# A helical minibinder against a Paenibacillus GAF domain-containing protein

The starting design is an 88-residue helical minibinder that lays its first and third helices against a GAF domain-containing protein from Paenibacillus. All structures and binding effects here are computed, and none has been tested experimentally.

Target sequence: MITIKDHIEQVLDSLRARTGSDFSGLLLMDNPDAGLRWNFVSGNRSIRSKQIILRPGQGLPGLVMRLGRRVILDDSIPDIRKLRFDNPIMLAENLHAVAVIPILKERDILGLLMIGSRKPTLYSSQLIEMIEQEAEMLSPVIEGLKSGPISSR

Starting design: NEEEEEEELKELVKELQDIFQETIDEVEEDFDFDKNSKSQLKKILAQFLKESKKAKNPDALIKLFLEKLPLVQRLINKYEKEQEEDDQ

In silico complex, binder last:
Amino acid sequence: MITIKDHIEQVLDSLRARTGSDFSGLLLMDNPDAGLRWNFVSGNRSIRSKQIILRPGQGLPGLVMRLGRRVILDDSIPDIRKLRFDNPIMLAENLHAVAVIPILKERDILGLLMIGSRKPTLYSSQLIEMIEQEAEMLSPVIEGLKSGPISSR
Amino acid sequence: NEEEEEEELKELVKELQDIFQETIDEVEEDFDFDKNSKSQLKKILAQFLKESKKAKNPDALIKLFLEKLPLVQRLINKYEKEQEEDDQ
């Protein structure tokens, strides 16, 4: 039986490959008072990517959480390079473009799913829809992490 | 439906206008800008408030918000450069 964490790692690896992305990550909303971090990452070049702690409301993840809507930072935006200043994961991983999608259950945000590219990129609506479908499939998986072994019965 | 989508867009406009206003207020509190730079901040805010009402969908609105942030950052960079010159 594969663990829930192993499954999440496989999803991130697969998503990165299917989207042609250099990086993918999952941020969980399980303990916001202790700070937020990218709990799972794939394609990272730095061990620091999982060590970055974000304040609530900080940067691109904070914007997504406040809006409850996807945020796309790609080459359709003039001066995109200037927008990395408050998103440490983009700096740590040398990401040029990212798409950050909320993982929702009803009105609650369970986490954030991200892909990123190290080269100039335009994210198509078909690719964004694919990532959103994966975020929907991750919702019950994330809930399984919070519930632990008793709830998995 | 079109009525639900229009209401959701109006709510998003208001939310992003609030975020932008909060950003401007924080920047003005953190940096002691001269009158010219304060006037430029007010112009950037006014432009966003006006243009955000014209956005046709949520993605376009969020893109507009993101496009305005470098204009604010430019003023911060100018202030910080001037402080470095004064400290020399």

On helix 1, binder E8 forms a salt bridge with target R69, while binder E15 and E22 pair with target R66. On helix 3, binder D59 pairs with target R70, and binder I62, F65, L66 and L69 cover the hydrophobic target residues L63, L67, V71, I77 and L83. Each variant is made from the working design, the best so far, and compared with it.

## L16P+F65Y

L16P+F65Y scores as severely detrimental to predicted binding. Binder L16 rests on target L67 and binder F65 on target L63, but the variant has no reliable modeled placement. Proline lacks a backbone NH and plausibly disrupts helix 1, although the pairing leaves each mutation's share unknown.

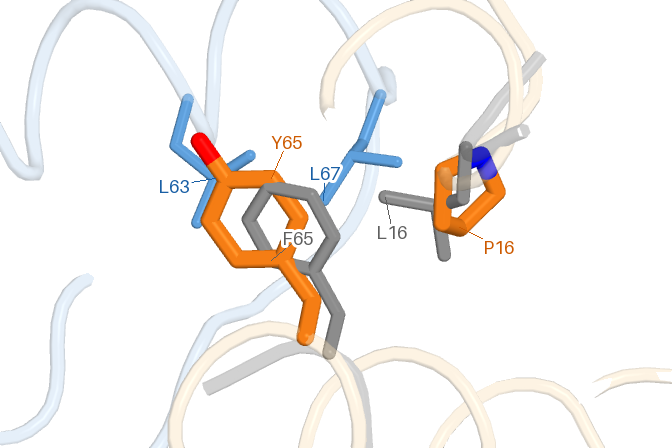
L16P+F65Y beside target L63 and L67, with old side chains gray, new ones orange and target residues blue. Each close-up shows one of several predicted models, with close polar atoms joined by dashes; the discussion ignores those that don't recur across predictions.

## E22K+K63P

The binder bearing E22K+K63P is predicted to engage the target far less tightly, and no dependable bound arrangement emerges. Lysine replaces the acid that pairs with target R66. Proline enters helix 3 where binder K63 hydrogen-bonds to the backbone of target S76. Charge repulsion, helix distortion or both could be responsible.

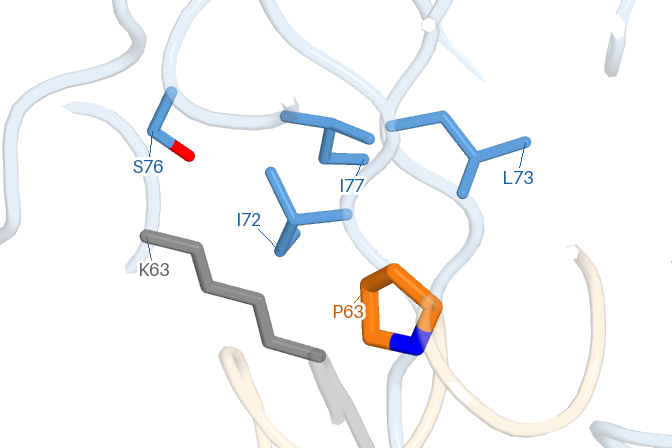
K63P beside target I72, L73, S76 and I77.

## Y79M

Y79M may make the binder more potent, according to the prediction. Neither side chain at this helix 3 position touches the target consistently. Elsewhere, binder E8 and I62 settle against target R69, and binder K63 shifts its hydrogen bond on target S76. The benefit is presumably indirect, and Y79M enters the working design.

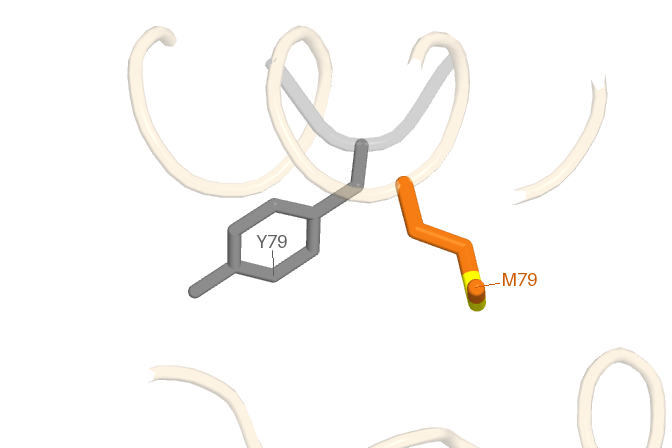
Y79M, with the old binder laid onto the new pose and no target residue close enough to draw.

## P70V+N77E

Given P70V+N77E, the binder is expected to bind better. Binder P70 touches only target L83 in the working design, whereas valine also reaches target D79 and K82. Binder E77 forms a salt bridge with target K82, where asparagine had no steady contact, and binder R74 now pairs with target D79.

Removing proline may regularize helix 3 while glutamate supplies a complementary charge, but their contributions are not separated. Both mutations are carried forward.

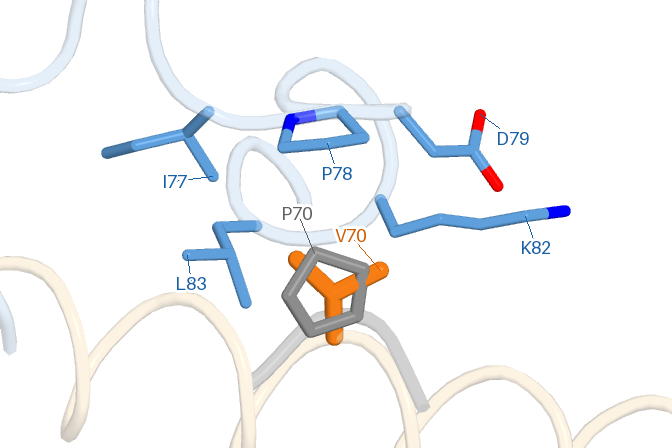
P70V beside target I77, P78, D79, K82 and L83, with the old binder laid onto the new pose.

## E6K

E6K scores as essentially inconsequential for predicted binding. Neither residue at this helix 1 position has a steady target contact, which probably explains why reversing the charge matters so little. The working design keeps E6.

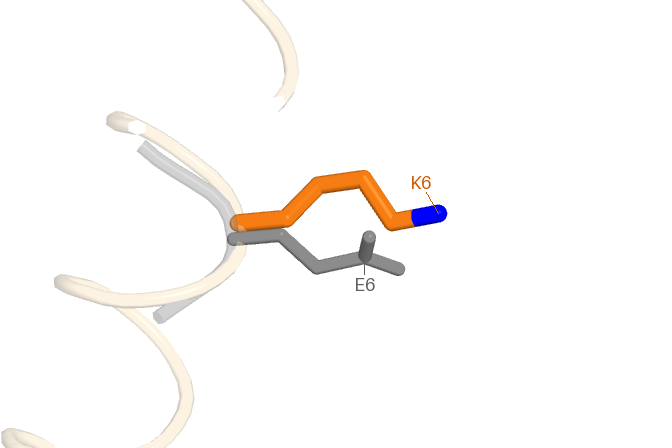
E6K, with no target residue close enough to draw.

## K63T+L69F

The binder bearing K63T+L69F engages the target less tightly in the model. Threonine only grazes target S76 and I77, losing lysine's hydrogen bond to the S76 backbone. Phenylalanine makes fuller contact with target L83 than binder L69 does. The lost bond may outweigh that contact, though neither mutation is tested alone, and neither is kept.

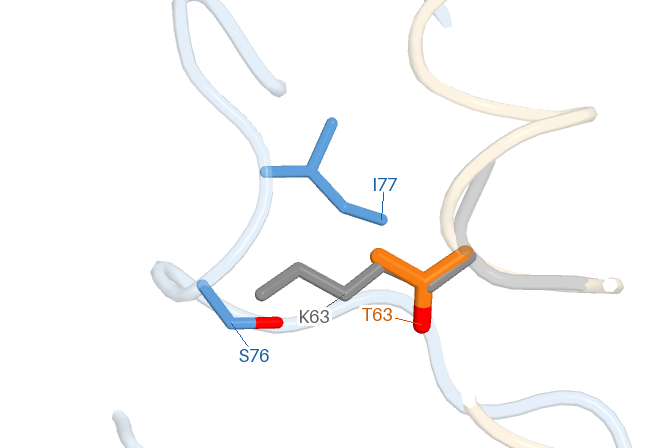
K63T beside target S76 and I77.

## L66Q+V70I

L66Q+V70I may render the binder far less potent, as modeled. The partners at both positions persist: binder Q66 lies against target I77 and L83, and binder I70 against target D79, K82 and L83. The contacts alone therefore do not explain the loss. A polar amide may be costly on this hydrophobic patch, or the larger isoleucine may crowd it.

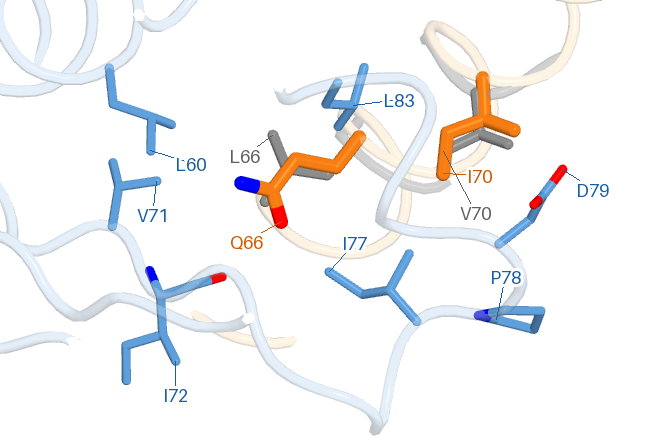
L66Q+V70I among target L60, V71, I72, I77, P78, D79 and L83.

## D59T

If the binder is given D59T, it is predicted to bind worse. Aspartate, near the start of helix 3, forms a salt bridge with target R70, which neutral threonine merely brushes. The position appears to need its negative charge, and D59 stays.

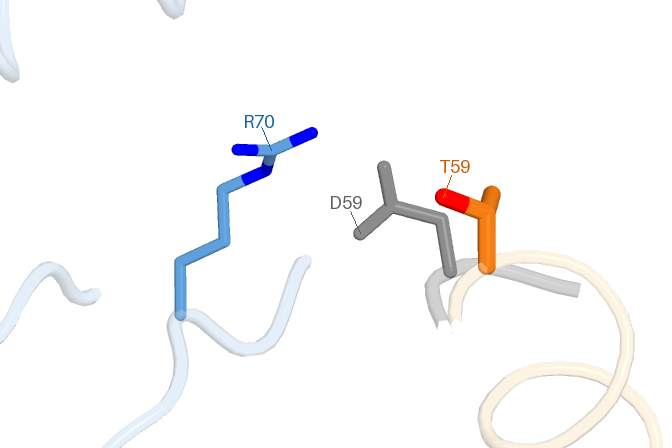
D59T beside target R70.

## I44V+I62E

The computed verdict on I44V+I62E is detrimental. Binder position 44, in helix 2, has no steady target contact with either residue. Binder E62 keeps isoleucine's contact with target V71 but gives up target L67, gaining a salt bridge to target R69 and a hydrogen bond to the backbone of target I72.

Meanwhile, binder E8 loses its bridge to target R69. The polar gains may not repay the lost hydrophobic cover, although I44V could also affect the fold.

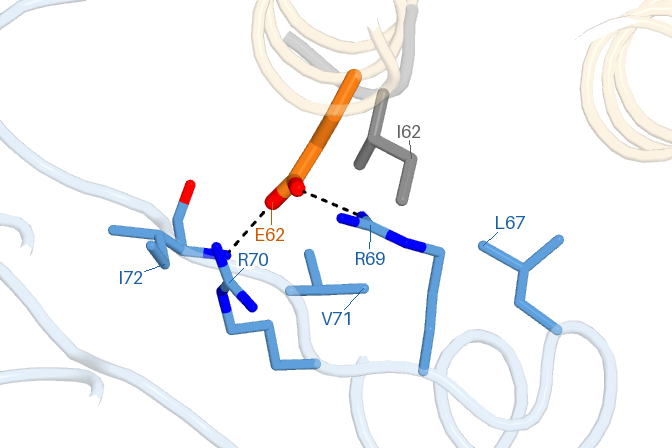
I62E among target L67, R69, R70, V71 and I72.

## I62D

The binder bearing I62D is modeled to hold the target far less tightly. Aspartate pairs with target R69 but abandons both target L67 and V71. Binder E8, E15 and E22 also lose their salt bridges. Together with the glutamate variant, this suggests that position 62 needs hydrophobic bulk despite the arginines nearby, so I62 remains.

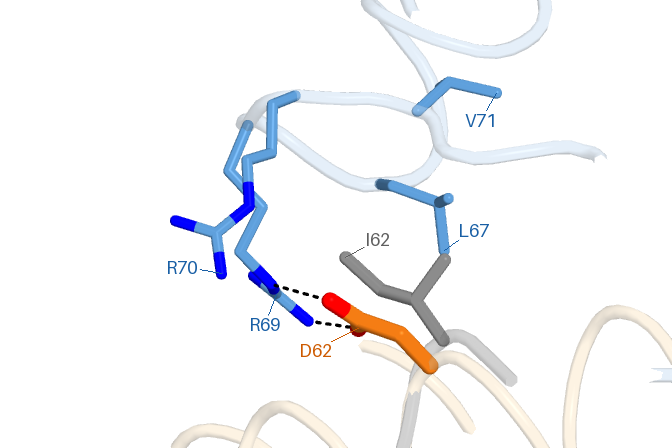
I62D among target L67, R69, R70 and V71.

## K63R+F65Y

K63R+F65Y is predicted to make the binder more potent. Binder R63 hydrogen-bonds to target S76 and lies along target I77, whereas lysine meets only S76. Tyrosine preserves phenylalanine's contact with target L63, and binder L69 closes on target L83.

Arginine's reach may help, but the credit belongs to the pair, and both join the working design. Tyrosine is tolerated here, which points to proline as the likelier problem in L16P+F65Y.

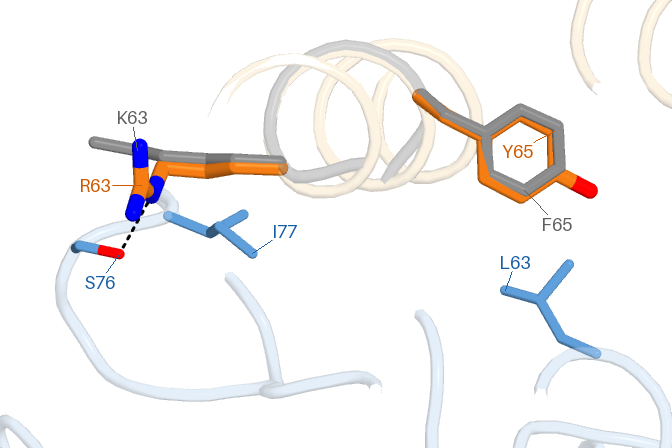
K63R+F65Y beside target L63, S76 and I77.

## D59R+R74Y

With D59R+R74Y, the binder is expected to bind much worse. Binder R59 sets a positive charge beside target R70, replacing an attraction with a likely repulsion. Binder Y74 still touches target D79 and K82, but trades the salt bridge to D79 for a hydrogen bond. Both mutations undo charge pairings, and either could contribute.

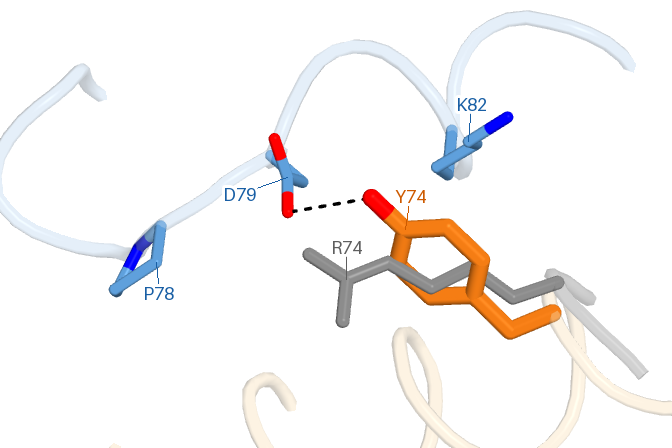
R74Y beside target P78, D79 and K82.

## R63M

R63M scores as detrimental to modeled binding. Methionine touches target S76 but loses arginine's hydrogen bond there and its contact with target I77. Length alone seems insufficient: consistent with the threonine variant, this position appears to favor a long side chain ending in a hydrogen-bond donor.

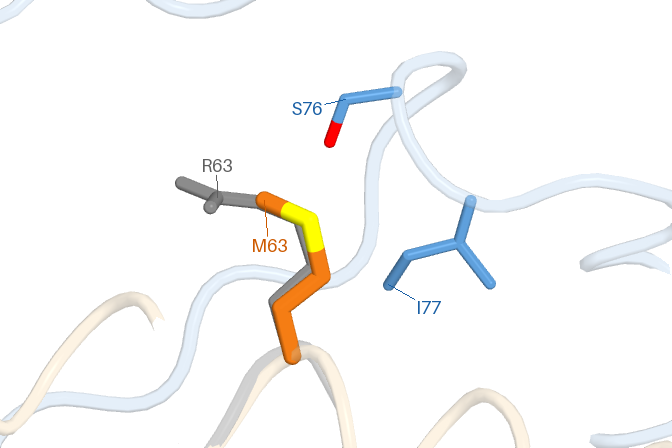
R63M beside target S76 and I77.

## Q73G

The binder bearing Q73G is predicted to engage the target less tightly. Glutamine lies against target K82 and F85, which glycine scarcely reaches, and binder L66 loses target L83. New contacts elsewhere apparently do not compensate. Glycine may also loosen helix 3.

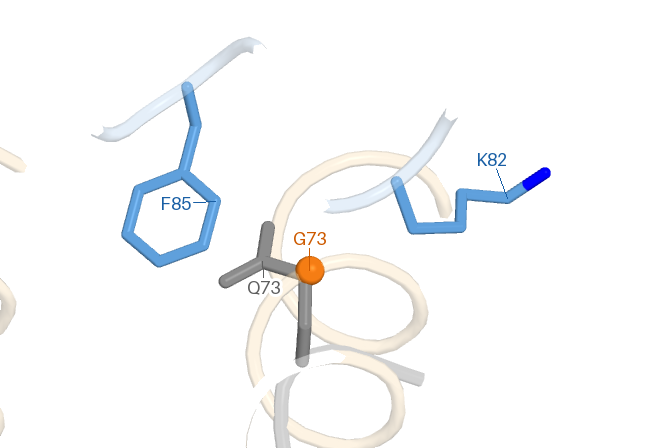
Q73G beside target K82 and F85.

## E15W

E15W may leave the binder less potent, by the computed estimate. Tryptophan retains contact with target L67 but exchanges the salt bridge to target R66 for a hydrogen bond to its backbone. Several helix 3 contacts also lapse. Charge appears to serve this position better than aromatic bulk, and E15 stays.

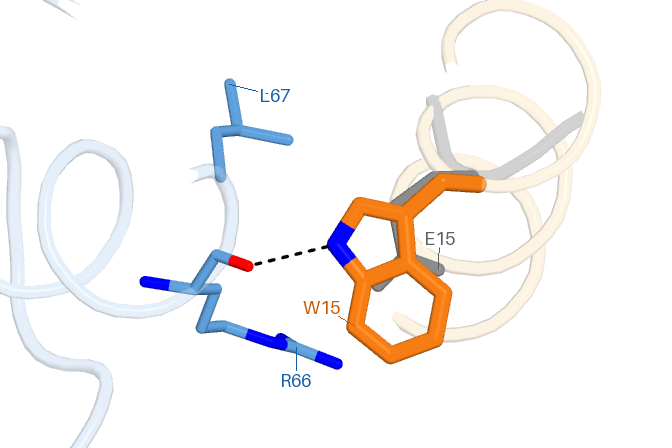
E15W beside target R66 and L67.

## The final design

The best design overall carries K63R+F65Y+P70V+N77E+Y79M. It is predicted to bind far better than the starting design, with a confidently modeled interface.

Final design: NEEEEEEELKELVKELQDIFQETIDEVEEDFDFDKNSKSQLKKILAQFLKESKKAKNPDALIRLYLEKLVLVQRLIEKMEKEQEEDDQ

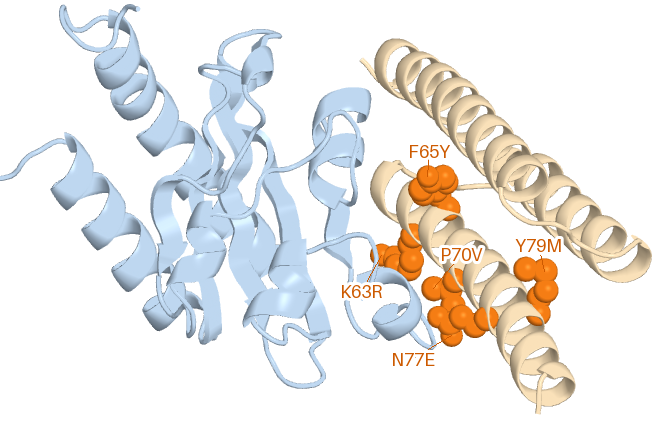
The whole final complex, with the target pale blue, the binder pale orange and side chains that differ from the start as orange spheres.

## What the target asks of a binder

The predictions favor a hydrophobic center bordered by matched charges. Binder L16 and I62 cover target L67, with I62 also reaching target V71. Binder Y65 meets target L63, and binder L66, L69 and V70 gather around target I77 and L83.

At the edges, acids suit binder positions 15 and 22 opposite target R66, position 8 opposite target R69, position 59 opposite target R70 and position 77 opposite target K82. Binder R74 complements target D79. Position 63 favors a long donor such as arginine for target S76, and position 73 a side chain that reaches target K82 and F85. Methionine is favored over tyrosine at binder position 79, without steady target contact.

The predictions argue against acids at binder position 62, glycine at 73 and loss of the negative charge at 15 or 59. On evidence from paired mutations, they also discourage prolines within the contacting helices, a polar residue at 66 and positive charges facing the target's arginines.